# A minibinder against a putative ATP-dependent zinc protease, one replacement at a time

The surface our binder covers is made mostly of beta strands, with a bit of helix and loop, and it mixes hydrophobic side chains with charged ones. It belongs to a bacterial protein annotated as a putative ATP-dependent zinc protease domain-containing protein.

Here is the target, possibly a single domain of that protein: MENLKIIGSDEWCAFETLGIPAIKARVDSGAKTSSIHASNILVFQKNGVDWVRFEVDPIQDDSSILIKCEAKLLRTKFVKSSMGYSEERLMIRTLLKLGDDTFRVRLTLASRDTMNYRMLLGREALNGRYLINPAKHCLLGRFSPDEVLCKYDKTTL

And here is our starting minibinder, 86 residues long: SGRPMTERDKARFRELAGEYAKPLSPELRARFQQFVREWQGSPDVRFSTANALAHALDYARRNGLSEDELEQFVDVIEQTFAAMRQ

Co-folded model of the target and the binder:
Amino acid sequence: MENLKIIGSDEWCAFETLGIPAIKARVDSGAKTSSIHASNILVFQKNGVDWVRFEVDPIQDDSSILIKCEAKLLRTKFVKSSMGYSEERLMIRTLLKLGDDTFRVRLTLASRDTMNYRMLLGREALNGRYLINPAKHCLLGRFSPDEVLCKYDKTTL
Amino acid sequence: SGRPMTERDKARFRELAGEYAKPLSPELRARFQQFVREWQGSPDVRFSTANALAHALDYARRNGLSEDELEQFVDVIEQTFAAMRQ
Repeated sequence: MENLKIIGSDEWCAFETLGIPAIKARVDSGAKTSSIHASNILVFQKNGVDWVRFEVDPIQDDSSILIKCEAKLLRTKFVKSSMGYSEERLMIRTLLKLGDDTFRVRLTLASRDTMNYRMLLGREALNGRYLINPAKHCLLGRFSPDEVLCKYDKTTL
Repeated sequence: SGRPMTERDKARFRELAGEYAKPLSPELRARFQQFVREWQGSPDVRFSTANALAHALDYARRNGLSEDELEQFVDVIEQTFAAMRQ
């Protein structure tokens, strides 16, 4: 058996190229593709290529942090919600940092305003890399509120 | 993670990456070669796509690569490791 790292039921992640140095994700083995909650989603063209502009409020308890993001649009995908509704979501592909690991993930933009978490890590991100201990939290790193704020200030400095 | 890269692994990577890097502009290809030299000279170099991508992200930040330029690096790296694993 490969030495798969153990992660908790939630973990701190980063999307540095999106300008998001810290975002907490629920680890969700029930979902195939990872998702991030986004608002003000707008498709536009840059040099003949479809891009998407969107906003992320990455810190659940701090609405003063709002990150404006741009990424190439990978595709549109129909995703079935937990309530059974199909919705059309835009999908991007971007680099995820999780603990000491960096890898490319597909990420759908979820527009519903729910949740204790701004991000879900799906099976595509987990397969071949991680085992889940559902009784633990943030095994790959914990950040105090001040450390999180510093990461966002570091991005602006 | 991954195992440490041997000198044979490093040479094989450079050979295959050279083929996958041909679509890059000449300027970007030169910067890719610089990245590979820095990464393969690092004490923590691993036979691992994740290891290479972490170093590419760091290189991009230090050298001011655009998101599109970094994406091209990522494409070359992923194709190269996929070929090495066959």

The binder meets the target through its third and fourth helices. At each step we make one replacement and compare it with the parent sequence, the best design so far. However plausible they seem, the structures and binding effects are all computed, not measured.

## Step 1: E78Q

The E78Q form of the binder is predicted to grip the target far less tightly. In the parent sequence, E78 on helix 4 forms a salt bridge with the target's R104. Glutamine has nearly the same shape but no charge, and this variant cannot be placed reliably on the target. The charge seems to matter, and E78 stays.

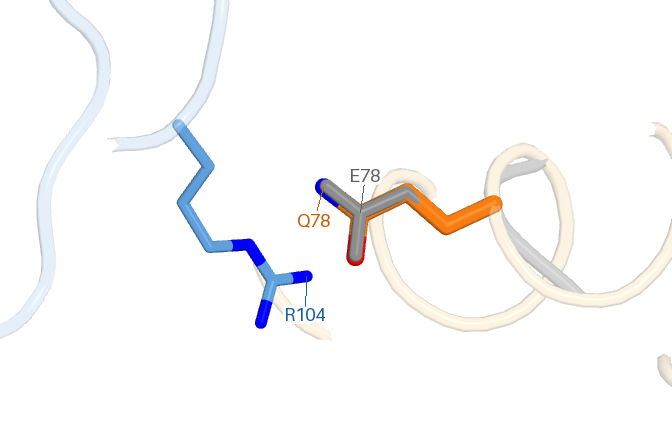
E78Q laid onto the parent's pose near target R104, with the old side chain gray, the new one orange and the target blue. In every panel, a dashed line is a polar contact in that particular model; the description keeps to bonds found in a majority of the models.

## Step 2: L57K

Checked in silico, L57K looks like a large downgrade. L57, on helix 3, rests against the target's E16 and K97. With lysine, no convincing bound arrangement emerges, perhaps because a hydrophobic contact gives way to a positive charge beside K97. We keep leucine.

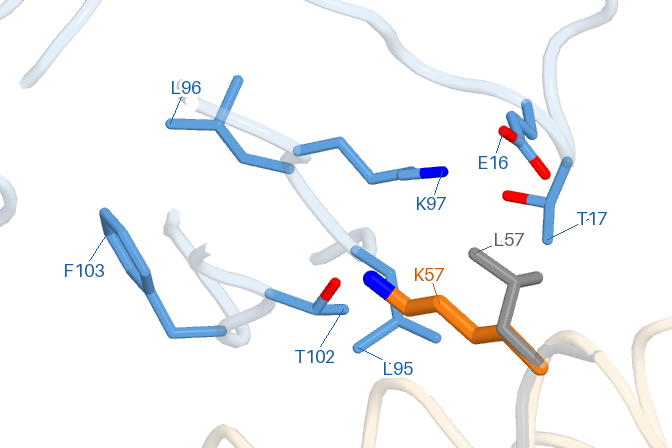
L57K laid onto the parent's pose, with target residues including E16, L95 and K97.

## Step 3: E78K

For E78K, the predicted change in binding is a large decrease. Lysine would put a positive charge opposite the target's R104, and the binder's position again becomes uncertain. Removing the charge and reversing it both fare badly, which suggests this position needs its acid. The parent sequence stands.

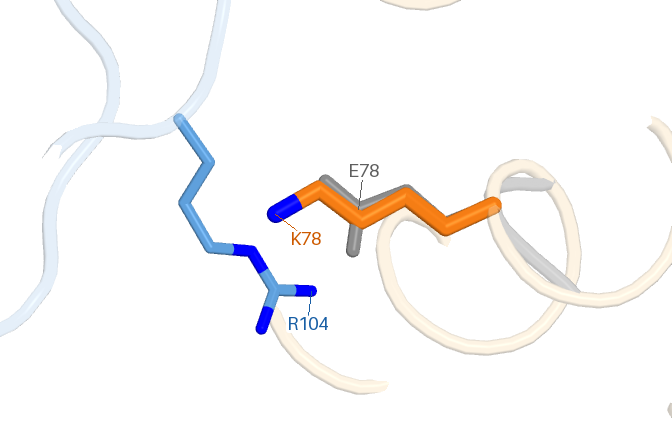
E78K laid onto the parent's pose beside target R104.

## Step 4: E71N

The E71N form is expected to hold on about as tightly as the parent sequence. On helix 4, E71 makes salt bridges with the target's K72 and R93, whereas asparagine only grazes target R104. Apparently some salt bridges are dispensable. With nothing gained, we retain E71.

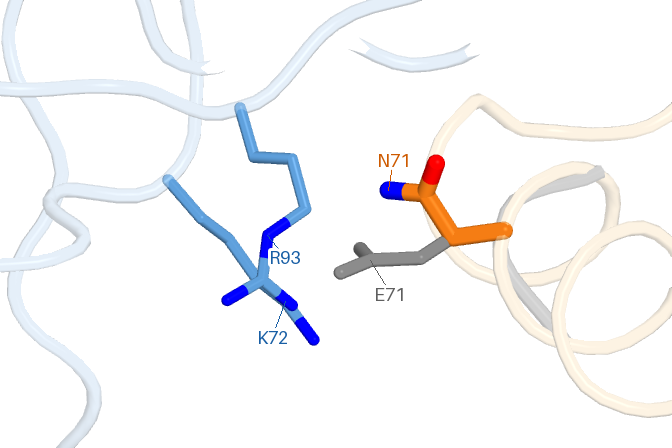
E71N with target K72 and R93.

## Step 5: A50H

In the modelling, A50H looks like an upgrade. Alanine on helix 3 scarcely reaches the target's T102. Histidine lies against target D101, T102 and F103 and hydrogen-bonds to the T102 backbone. Either the packing or the bond could be responsible, and H50 joins the parent sequence.

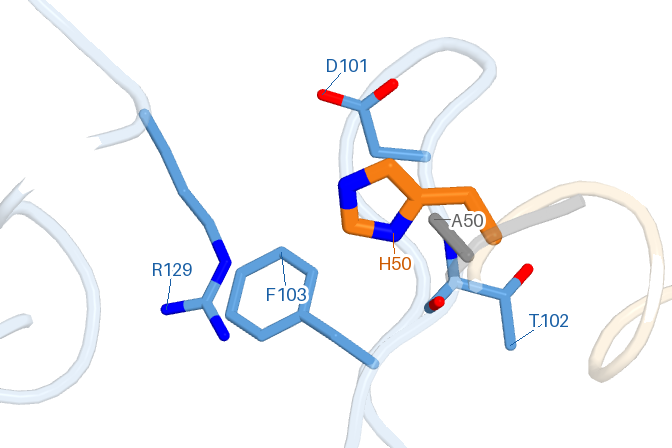
A50H with target D101, T102, F103 and R129.

## Step 6: E71D

For E71D, we see essentially no change in computed binding. In the current parent sequence, E71 pairs with the target's K72. The shorter aspartate pairs with target R93 and R104 instead, adding a backbone hydrogen bond with R104. The exchange of partners seems to balance out, and E71 stays.

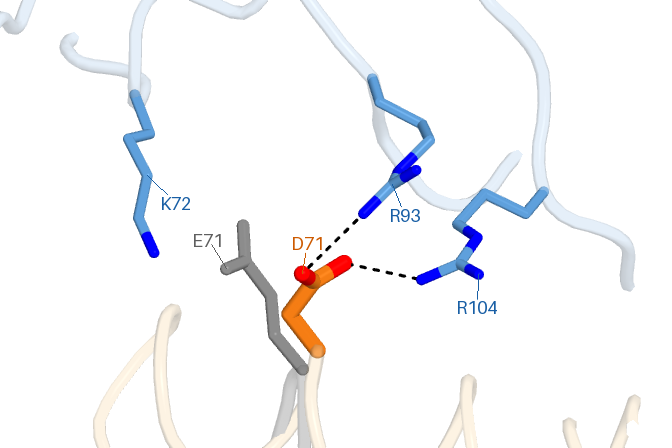
E71D among target K72, R93 and R104.

## Step 7: H50K

The H50K form is predicted to have a much weaker grip. Histidine lies along the target strand around T102 and bonds to its backbone, while the lysine variant has no dependable placement. Lysine can donate hydrogen bonds too, so its length or charge may be the trouble. We continue with H50.

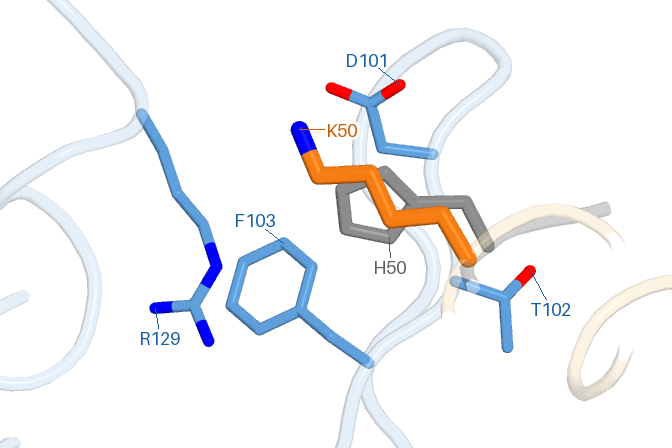
H50K with target D101, T102, F103 and R129.

## Step 8: L57A

Checked computationally, L57A comes out as a downgrade. Leucine here sits against the target's L95, while alanine only brushes target T17 and L95. The binder's E67 and L70 pick up contacts with T17, and its E71 loses the salt bridge to target K72. Taken with L57K, this suggests the position needs hydrophobic bulk, and L57 remains.

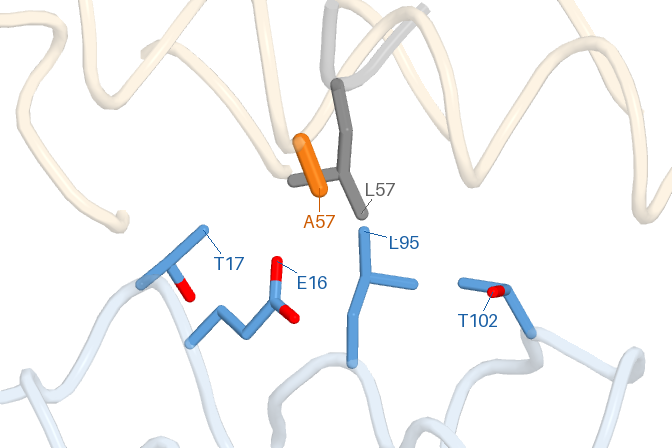
L57A with target E16, T17, L95 and T102.

## Step 9: H50S

For H50S, the predicted change in binding is a large increase. Serine gives up histidine's packing against target D101, T102 and F103, yet keeps the hydrogen bond to the T102 backbone.

Think about what we have seen at this position. Alanine's side chain cannot make that bond, lysine is long and charged, and histidine makes it with a bulky ring. A reasonable inference is that this strand favors the bond delivered by a small, neutral side chain. We carry S50 forward.

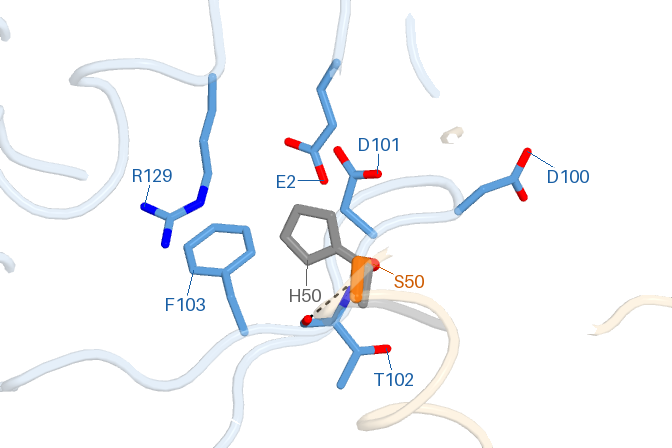
H50S with target residues including D101, T102 and F103.

## Step 10: D75A

The D75A form is modelled as gripping less tightly. D75, on helix 4, forms a salt bridge with the target's R104, which alanine hardly contacts. That arginine appears to favor having both of the binder's acids, D75 and E78, nearby. We keep the aspartate.

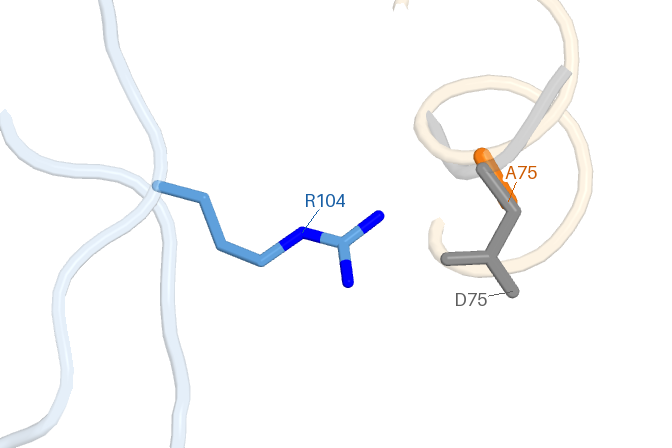
D75A beside target R104.

## Step 11: L53H

In silico, L53H looks like a downgrade. Leucine on helix 3 leans on the target's T102. Histidine touches both target L95 and T102, and even bonds to the T102 backbone. But over on helix 4, the binder's E67 loses contact with target W51, and its L70 with target L95. Those losses may outweigh the local gain, and L53 stays.

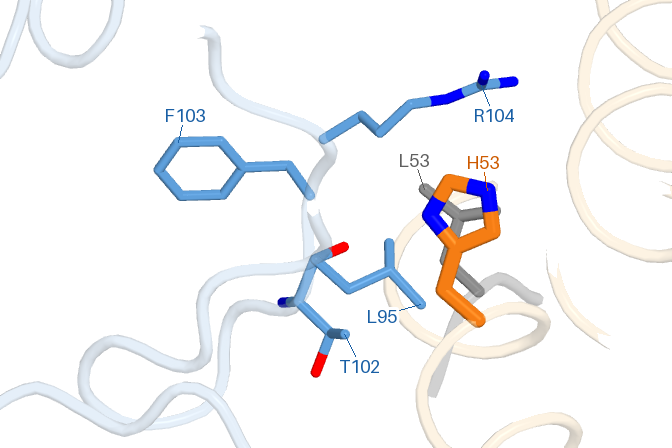
L53H with target L95, T102, F103 and R104.

## Step 12: R61L

For R61L, predicted binding is about unchanged. R61, on helix 3, makes a salt bridge with the target's E16, and leucine simply rests against that residue. Perhaps the bridge contributes little, or the packing makes up for it. The parent sequence keeps R61.

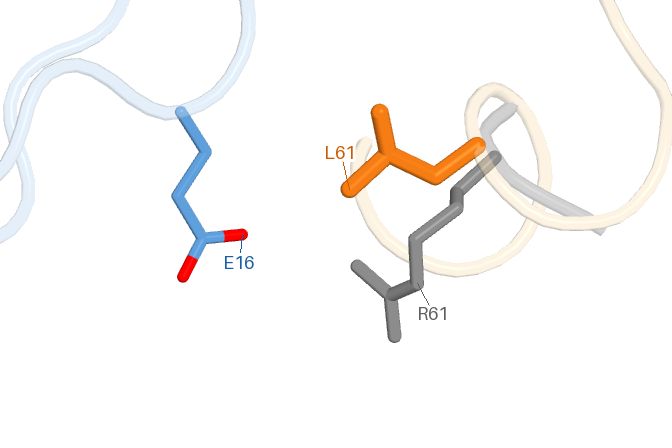
R61L beside target E16.

## Step 13: E71R

The E71R form is expected to hold the target less tightly. In this parent sequence, E71 pairs with the target's K72, R93 and R104. Arginine brings a positive charge close to K72, and the binder's D68 loses its own bridge to that lysine. Since asparagine and aspartate are both tolerated, repulsion or bulk is a likelier cause than the missing acid. We stay with E71.

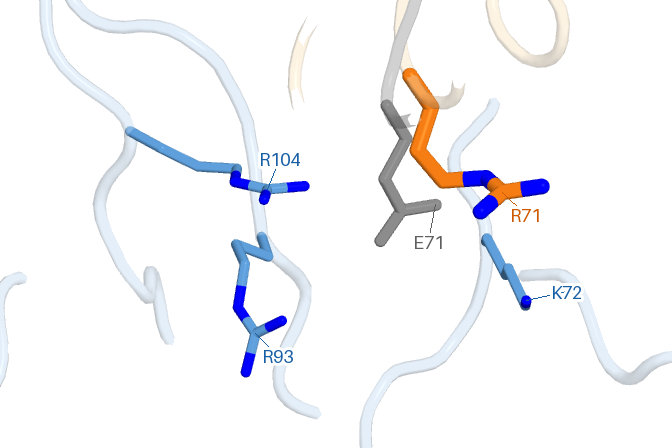
E71R among target K72, R93 and R104.

## Step 14: E67S

In the modelling, E67S looks like a wash. E67, on helix 4, lies against the target's W51. Serine only skims that tryptophan, but the neighboring binder residue D68 now contacts it, possibly compensating. The parent sequence is unchanged.

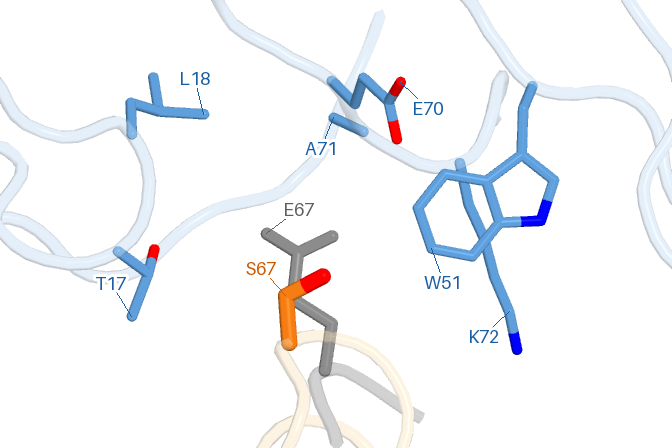
E67S with target residues including W51, E70 and K72.

## Step 15: D68E

For D68E, the computed change in binding is negligible. On helix 4, D68 touches the target's K72 and forms a salt bridge with it. The longer glutamate settles against target W51 instead. That seems an even trade, and we retain D68.

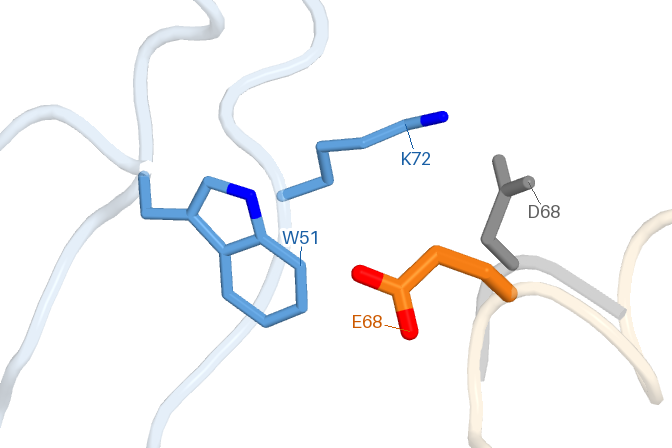
D68E with target W51 and K72.

## Step 16: E67Q

The E67Q form is predicted to grip the target more tightly. Glutamine preserves the contact with target W51 and adds a hydrogen bond to the backbone of target E70. Its amide can donate a hydrogen bond, which a charged glutamate cannot, and it reaches farther than serine. That plausibly explains the gain, and we adopt Q67.

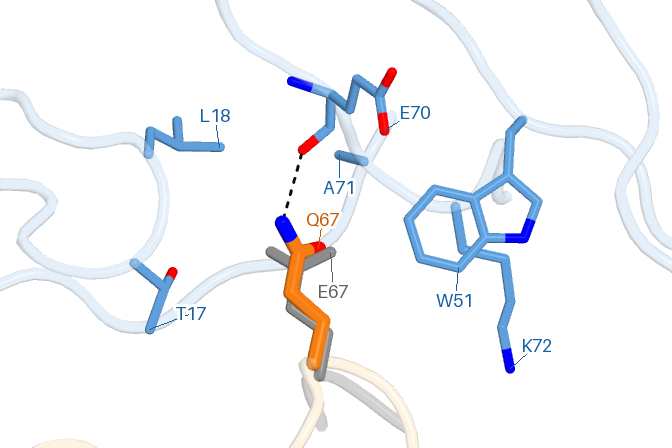
E67Q with target residues including W51, E70 and K72.

## A50S and E67Q together

The best design of the series carries S50 and Q67, and is predicted to bind far better than the start, with a confidently modelled interface.

Here is its sequence: SGRPMTERDKARFRELAGEYAKPLSPELRARFQQFVREWQGSPDVRFSTSNALAHALDYARRNGLSQDELEQFVDVIEQTFAAMRQ

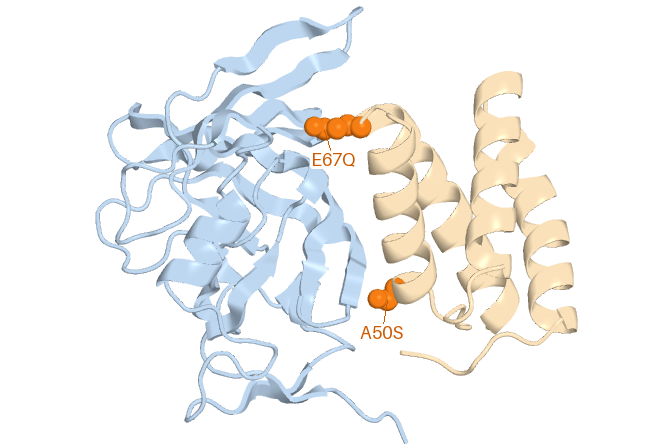
The whole final complex, target pale blue and binder pale orange, with the side chains from A50S and E67Q as orange spheres.

So what does this target want from a binder? The predictions favor acids at binder positions 75 and 78, facing the target's R104, with 78 especially sensitive. They favor leucines at 53 and 57, against the target's T102 and the area around its L95. The binder's L70 and V74 also cover L95, though we have not varied them. And they favor neutral hydrogen-bond donors that fit the target's backbone: a small serine at 50 for T102, and a longer glutamine at 67 for E70.

Binder positions 61 and 68 tolerate the replacements we have seen, and 71 accepts either acid or asparagine. The predictions argue against positive side chains at 50, 57, 71 and 78, against removing the charge at 75 or 78, and against shrinking L57 or putting histidine at 53.